Biochemist: The target is the toxin Doc, from the Terrabacteria group: MIYLTLDELVHVAERTLGGKVEVRDYGLLEAAVARPRASVFGGDAYPDLKAKTAALLHSLARNHALVDGNKRLALAATIAFLGVNGRRLTFSNDEAYDFIIAVATGDLDDVAAIAARIRDSIEPR

The starting binder is a nanobody: QLQLVESGGGLVQAGGSMRLSCAASRNIANDILGWHRQAPGKQRELVAKIEGTDTNYADSVKGRFTISRDNTKNTVYLQMNSLKVEDTAVYYCAAHDSSTQKTYWGQGTQVTVSS

Predicted starting complex, target first:
Amino acid sequence: MIYLTLDELVHVAERTLGGKVEVRDYGLLEAAVARPRASVFGGDAYPDLKAKTAALLHSLARNHALVDGNKRLALAATIAFLGVNGRRLTFSNDEAYDFIIAVATGDLDDVAAIAARIRDSIEPR
Amino acid sequence: QLQLVESGGGLVQAGGSMRLSCAASRNIANDILGWHRQAPGKQRELVAKIEGTDTNYADSVKGRFTISRDNTKNTVYLQMNSLKVEDTAVYYCAAHDSSTQKTYWGQGTQVTVSS
Repeated sequence: MIYLTLDELVHVAERTLGGKVEVRDYGLLEAAVARPRASVFGGDAYPDLKAKTAALLHSLARNHALVDGNKRLALAATIAFLGVNGRRLTFSNDEAYDFIIAVATGDLDDVAAIAARIRDSIEPR
Repeated sequence: QLQLVESGGGLVQAGGSMRLSCAASRNIANDILGWHRQAPGKQRELVAKIEGTDTNYADSVKGRFTISRDNTKNTVYLQMNSLKVEDTAVYYCAAHDSSTQKTYWGQGTQVTVSS
């Protein structure tokens, strides 16, 4: 399991948003990038790649760490995290957009449900 | 900040049942919630945890204890059945805020199981 660092997440944000990124709260970026490896109550909170990816996506789409571009970062970071772990999304651009909007609005709010959607939409690279 | 307040503890005879409640000061739907216990002279141990609909239990309580929650009341529960003297402890409610990675604890409620 290869995890993104905070520096790597910021780099993804810079590439995705075209240069200058306005971060409202670096602590929220740090919390989001740490979530996939969280140990909570003495155990791994997110045991597999789909759960870890869902946790990262949920935090980035919902925690408002950036002034603008949170949804674009959430998708880009999801692709990057899956990519470094040997997987890619099979979504069309429209499907990816709809998926990110559903997470961001709370229509798809349960991390387990987000993970199931990811499981059904990834393949080896 | 998150405040957690446990209630429902007390004295109960072995074989009996008891329900603990933990009221939260904000919405906890996205938190990982847990009940822990600490018997005198022992380390605090996880009893049960819940995230969404996913639940996990310590082996010593499986089949006897049930964690649940009511998101409309911001409350998490622990139903304890077939209580044993070994279940005597202070029970603590805990919530892990996934967005900040902070864990919050209640003050605890005493459960005493007499033979």

Where do they meet?

Structural biologist: Every structure and outcome here is a computed prediction, with nothing measured in a lab. Numbering runs sequentially along each chain, without an antibody scheme.

Doc presents a loop carrying V40 and F41. The binder surrounds F41 with I32 from CDR1, K49 from CDR2, A94 from CDR3 and framework residues H36 and L46, while its I32 and H96 lie against V40. Binder E51 hydrogen-bonds to Doc's Y46. On the target's helices, H58, R35 and A31 meet binder N30, S98 and Q101, respectively. This design is our first parent, and any variant that outscores its parent replaces it.

Biochemist: What happens with S98Q and T100W, both in CDR3?

Structural biologist: Predicted affinity decreases. In the parent, S98 rests against Doc's R35 and T100 grazes Doc's A31. Both replacements are larger and may crowd that helix, but the variant cannot be placed reliably on the target.

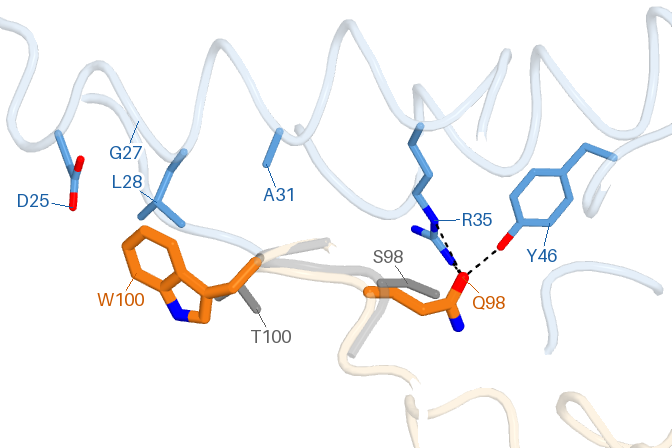
S98Q and T100W near Doc's A31 and R35, with old side chains gray, new ones orange and target residues blue. These views use one predicted model apiece and draw its polar contacts as dashes; the description keeps to bonds found in a majority of the models.

Biochemist: And I32V in CDR1 with G52A in CDR2?

Structural biologist: That variant scores below the parent. Binder I32 spans Doc's V40 and F41, while G52 skims Doc's D110. Valine offers less hydrophobic surface, and alanine restricts a flexible backbone. Either could matter, and the new pose is too uncertain to tell.

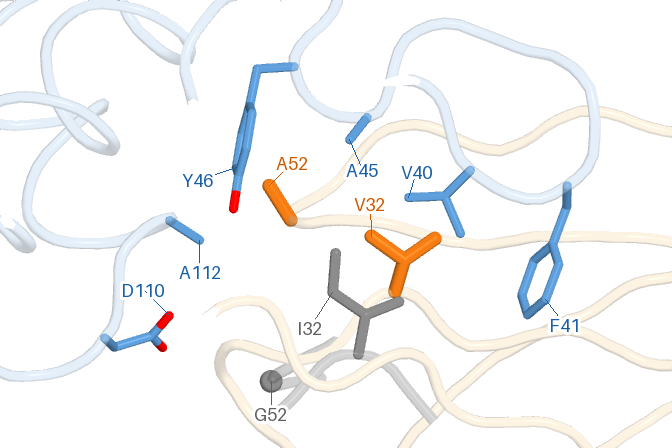
I32V and G52A with Doc's V40, F41 and D110.

Biochemist: What about H96A alone, in CDR3?

Structural biologist: It is predicted to be harmful. The histidine ring lies against Doc's V40, and a methyl group probably cannot cover the same surface. That is an inference, since the variant has no dependable pose.

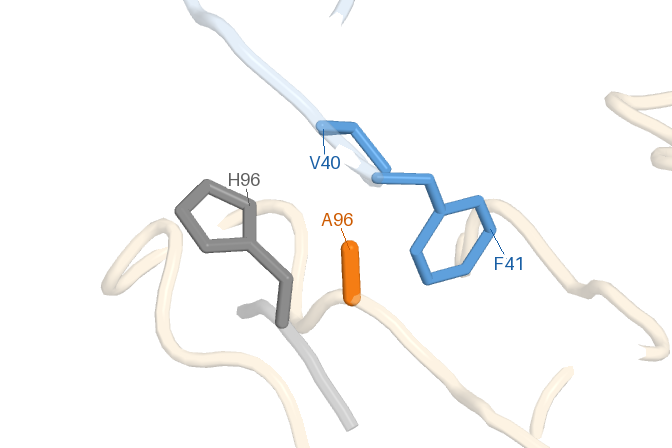
H96A beside Doc's V40 and F41.

Biochemist: How do N30V in CDR1 and D54S in CDR2 fare?

Structural biologist: Predicted affinity rises sharply, and this becomes the parent. Valine keeps the contact that asparagine makes with Doc's H58. Binder D54 has no steady partner, whereas serine just reaches Doc's A112. A nonpolar side chain may suit the histidine ring better, and removing a negative charge may ease repulsion from Doc's D109 and D110. The credit belongs to the pair.

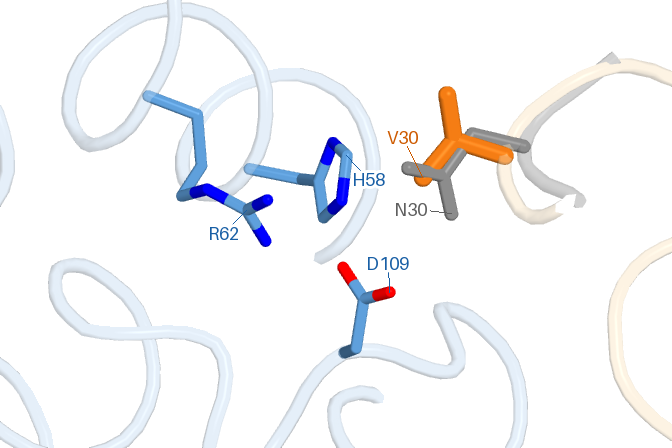
N30V near Doc's H58, R62 and D109.

Biochemist: Suppose V30N is combined with I32Y.

Structural biologist: Predicted affinity falls steeply, and no reliable pose emerges. The variant restores a polar amide at the position facing Doc's H58 and puts a bulky ring where isoleucine fits against Doc's V40 and F41. Both could contribute.

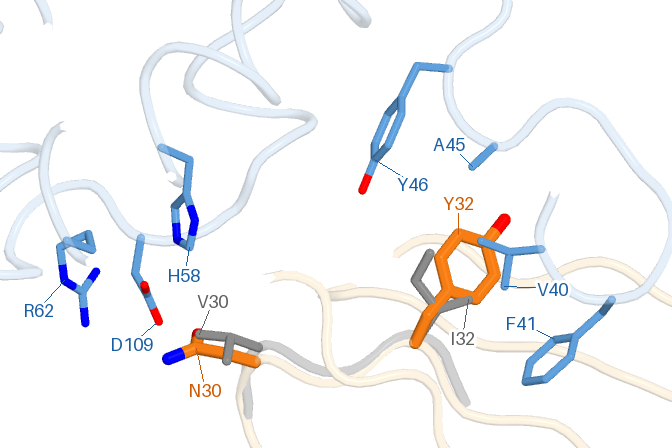
I32Y and V30N with Doc's V40, F41 and H58.

Biochemist: What do G52T and S98D do?

Structural biologist: They are predicted to destabilize the complex greatly. Binder S98 sits against Doc's R35, so aspartate might seem a natural partner, but there is no trustworthy pose to support a salt bridge. Branched threonine may also fit poorly where glycine passes Doc's D110.

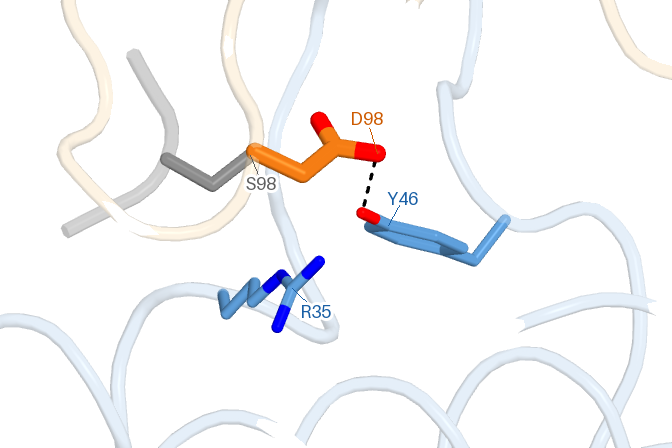
S98D beside Doc's R35 and Y46.

Biochemist: And G52H with Q101V, in CDR2 and CDR3?

Structural biologist: Predicted affinity decreases. Locally, contact grows: histidine presses on Doc's D110, which glycine only brushes, and valine keeps glutamine's contact with Doc's A31 while adding R35. Elsewhere, binder V30 leaves Doc's H58, and binder E51 loses the parent's salt bridge to R35 and hydrogen bond to Y46 on the target. Those losses plausibly outweigh the gains.

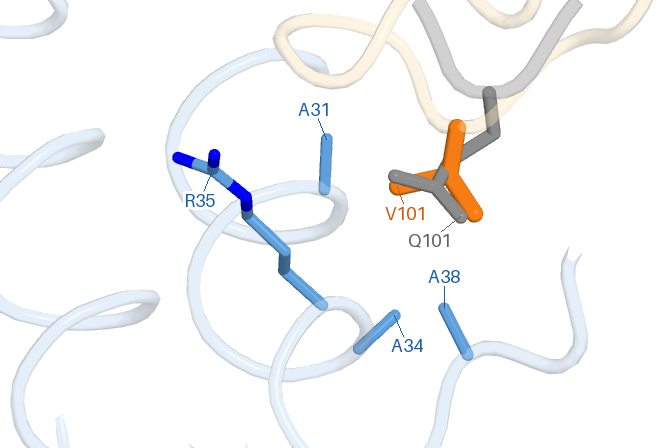
Q101V among Doc's A31, A34, R35 and A38.

Biochemist: What about E51R in CDR2 together with H96F?

Structural biologist: The pair scores above the parent and replaces it. The binder shifts on the target. Arginine gives up glutamate's bonds to Doc's R35 and Y46 and leans on P47, while phenylalanine extends histidine's contact with Doc's V40 to F41 and A45.

Binder V30 moves from Doc's H58 to A112, and binder I32 trades Doc's V40 for A45. The binder's K49 gains a hydrogen bond to the backbone of Doc's F41, while its T53 loses one to Doc's D110. Better hydrophobic coverage of the loop may pay for the lost polar bonds, though neither mutation is isolated.

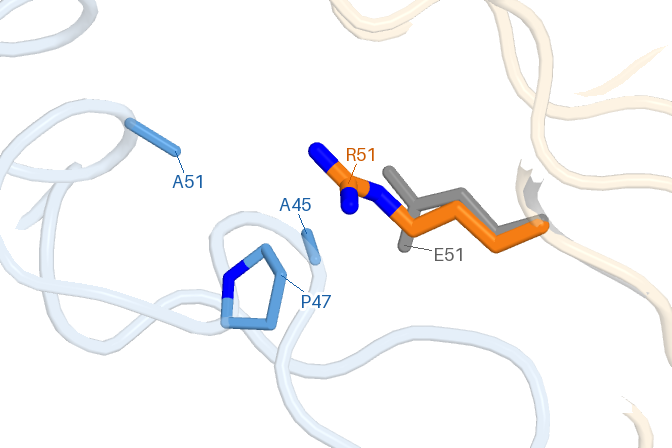
E51R near Doc's A45, P47 and A51, with the old binder laid onto the new pose.

Biochemist: How does Q101K do by itself?

Structural biologist: It scores far below the parent. In the shifted pose, binder Q101 lies against Doc's R35. Lysine would bring a positive charge next to that arginine, so repulsion is a reasonable explanation, although the variant's placement is uncertain.

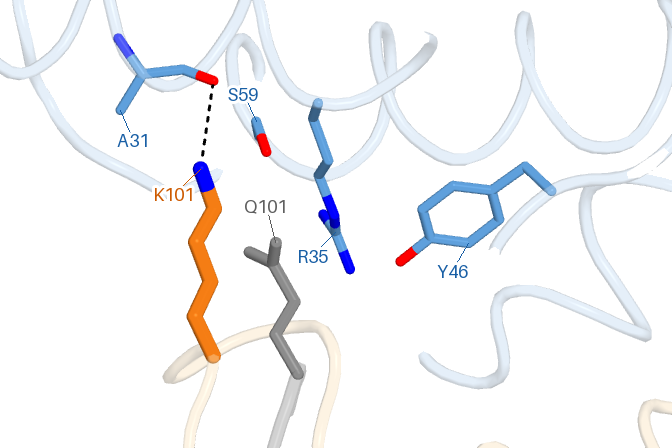
Q101K with Doc's A31, R35 and Y46.

Biochemist: And K49V with S98W?

Structural biologist: Predicted affinity falls a long way, leaving no clear pose. In the parent, K49 both lies along Doc's F41 and bonds to its backbone, and valine cannot supply that side-chain bond. Binder S98 makes backbone hydrogen bonds with Doc's R35 and Y46 and nestles against that tyrosine, where tryptophan may be too large.

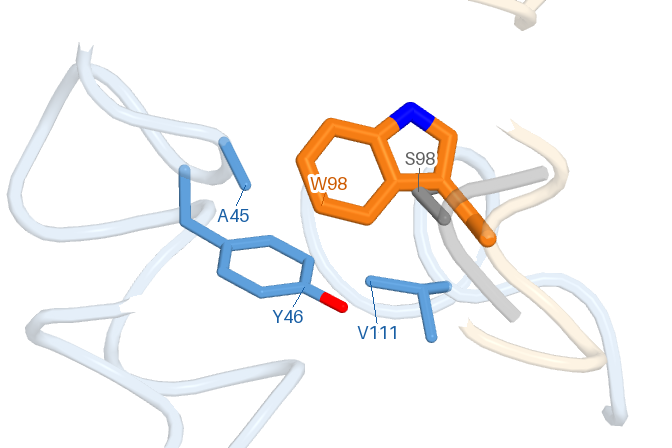
S98W near Doc's A45, Y46 and V111, with the variant laid onto the earlier design's pose.

Biochemist: What comes of L33I in CDR1 with F96V?

Structural biologist: They are predicted to be very harmful. Binder L33 has only a glancing contact with Doc's F41, whereas F96 covers Doc's V40, F41 and A45. Losing the ring seems the likelier cause, consistent with H96A, but the mutations come together and the new geometry is unresolved.

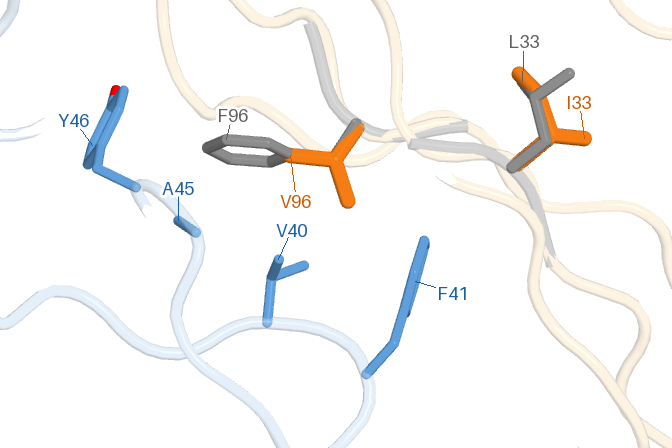
F96V and L33I near Doc's V40, F41 and A45, with the variant laid onto the earlier design's pose.

Biochemist: And L33V with R51E?

Structural biologist: Predicted affinity increases, giving a new parent. The pose shifts again. Position 51 leaves Doc's P47, and glutamate recovers the salt bridge to R35 and the hydrogen bond to Y46. Binder V30 returns to Doc's H58, I32 returns to Doc's V40, and T53 gains a backbone hydrogen bond with Doc's D110, while binder K49 loses its bond to the F41 backbone.

Binder V33, like leucine, hardly reaches Doc's F41, so the restored polar network is the more visible explanation. It also suggests, without proof, that F96 drives the earlier gain from E51R and H96F.

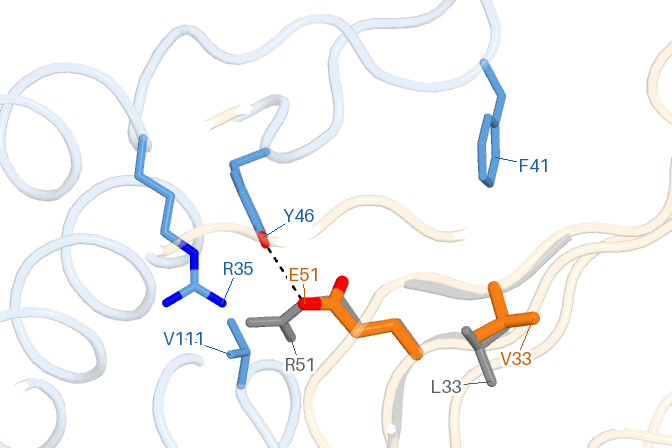
R51E and L33V with Doc's R35, F41 and Y46, with the old binder laid onto the new pose.

Biochemist: What does F96Y do alone?

Structural biologist: It is predicted to stabilize the complex and is carried forward. Phenylalanine contacts Doc's A38 and V40 in this pose, while tyrosine contacts just V40, with no hydrogen bond to the target evident for its hydroxyl. The gain belongs to this mutation, but the contacts do not explain it.

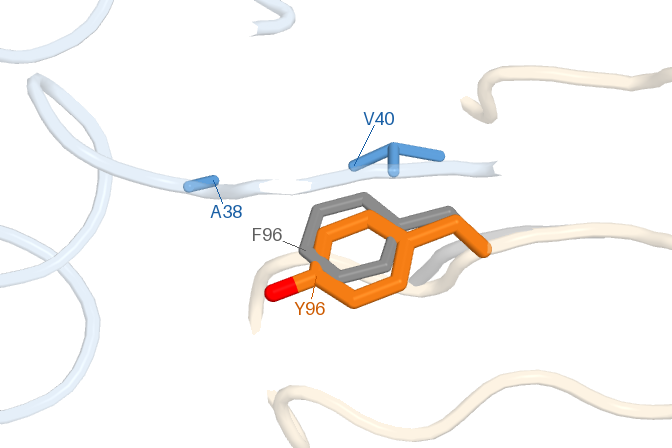
F96Y beside Doc's A38 and V40.

Biochemist: And Y96L?

Structural biologist: Predicted affinity decreases sharply, and the binder can no longer be placed with confidence. Leucine is hydrophobic too, so that property alone seems insufficient against Doc's V40. Together with the alanine and valine variants, this points to a preference for a broad, flat ring.

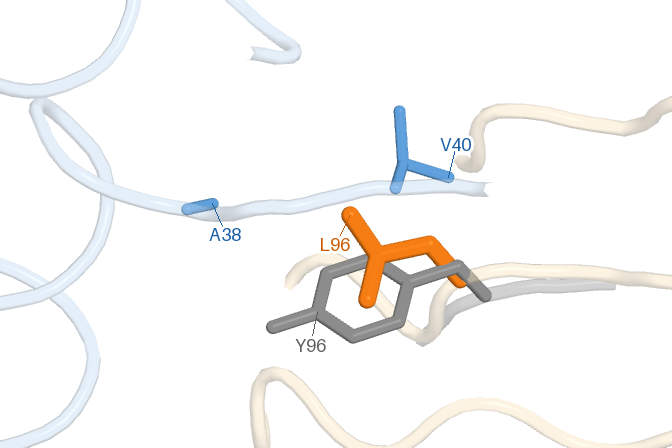
Y96L beside Doc's A38 and V40.

Biochemist: How about I32Q and S98T?

Structural biologist: That variant scores far below the parent. Glutamine still touches Doc's V40 and adds a hydrogen bond to Y46, but it loses isoleucine's contact with F41. Threonine meets Doc's R35 just as serine does. The new bond probably cannot repay the cost of putting a polar amide into a hydrophobic patch, though threonine may share the blame.

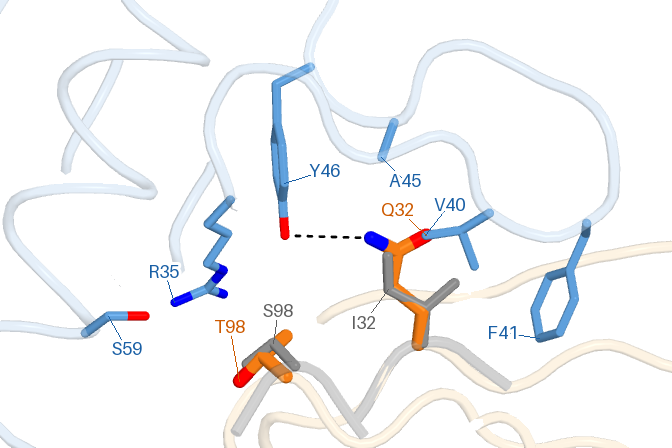
I32Q and S98T with Doc's R35, V40, F41 and Y46.

Biochemist: What happens with I32Y and S54M?

Structural biologist: The predicted affinity falls heavily, with no settled pose. Tyrosine may overfill isoleucine's place against Doc's V40 and F41, and methionine adds bulk where serine skims Doc's A112. Both variants containing I32Y fare badly, but each carries another mutation.

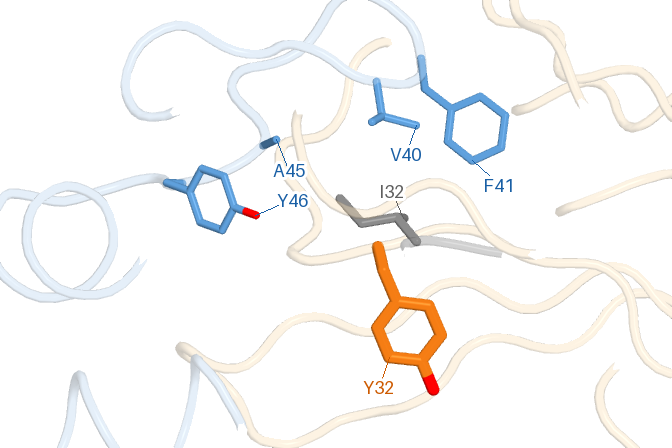
I32Y among Doc's V40, F41, A45 and Y46.

Biochemist: And K49H with G52N, both in CDR2?

Structural biologist: They are predicted to destabilize the complex. Histidine keeps lysine's contact with Doc's F41. Asparagine sits more firmly against Doc's D110 than glycine does, but the neighboring binder residue T53 loses its backbone hydrogen bond with that aspartate. A side chain at 52 may disturb the loop's approach.

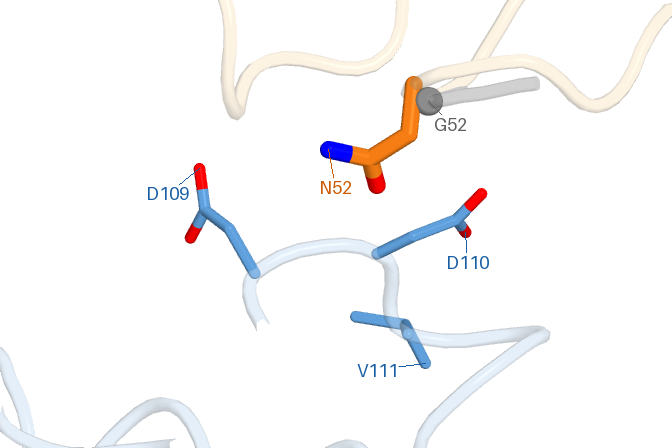
G52N near Doc's D109, D110 and V111.

Biochemist: What about G52Y with S99G, in CDR2 and CDR3?

Structural biologist: The pair is predicted to be strongly harmful. Tyrosine spreads over Doc's D109 and D110, yet binder T53 loses both its backbone and side-chain hydrogen bonds with D110. At binder position 99, glycine keeps serine's faint contacts with Doc's L28 and A31 but drops N63. Again, added contact at 52 seems to cost more useful interactions.

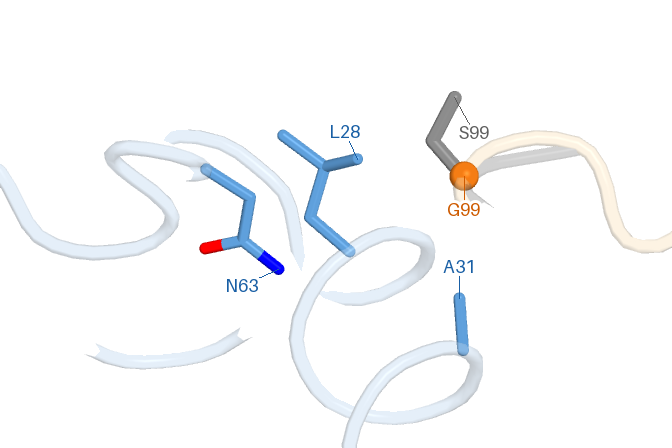
S99G near Doc's L28, A31 and N63.

Biochemist: And G34I in CDR1 with S98I?

Structural biologist: Predicted affinity decreases greatly. Binder G34 lies at the edge of Doc's F41, so isoleucine could take up room that the ring needs. The other isoleucine could crowd Doc's R35, where serine fits. Without a credible pose, both remain conjecture.

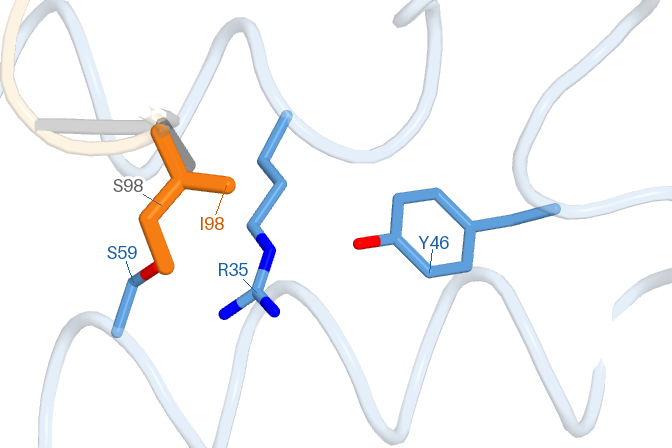
S98I with Doc's R35, Y46 and S59.

Biochemist: Which design ranks highest overall?

Structural biologist: The parent established by F96Y, which scores far above the start and has a confidently predicted interface. Relative to the start it carries N30V, L33V, D54S and H96Y: QLQLVESGGGLVQAGGSMRLSCAASRNIAVDIVGWHRQAPGKQRELVAKIEGTSTNYADSVKGRFTISRDNTKNTVYLQMNSLKVEDTAVYYCAAYDSSTQKTYWGQGTQVTVSS

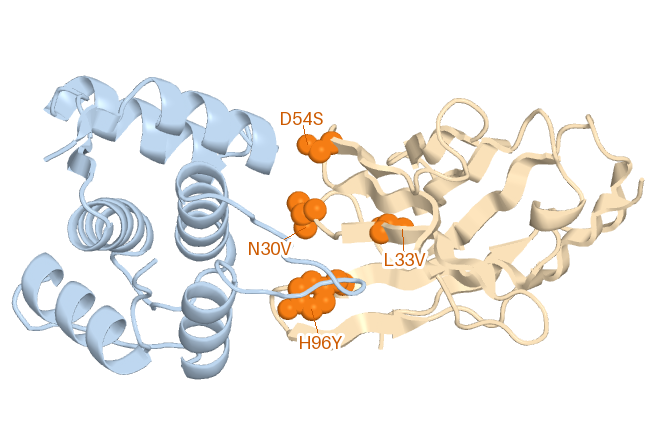
The whole final complex, with Doc pale blue, the binder pale orange and side chains that differ from the start as orange spheres.

Biochemist: So what does this target want from a binder?

Structural biologist: The predictions favor a close hydrophobic fit around Doc's V40 and F41. On the binder, that means isoleucine at 32 and an aromatic ring at 96, preferably tyrosine, with H36, L46, K49 and A94 completing the pocket. They also favor polar anchors on either side: binder E51 paired with Doc's R35 and Y46, and binder T53 bonded to Doc's D110. Valine at binder position 30, against Doc's H58, and serine at 54 are favored as a pair.

They disfavor losing the binder's ring at 96 and, at least in the shifted pose, placing lysine at 101 near Doc's R35. Every variant that replaces binder I32 or enlarges G34, G52 or S98 also scores lower, although that evidence comes from paired mutations. Those small residues appear best kept small, since extra contact is not predicted to help when it displaces the hydrogen bonds around it.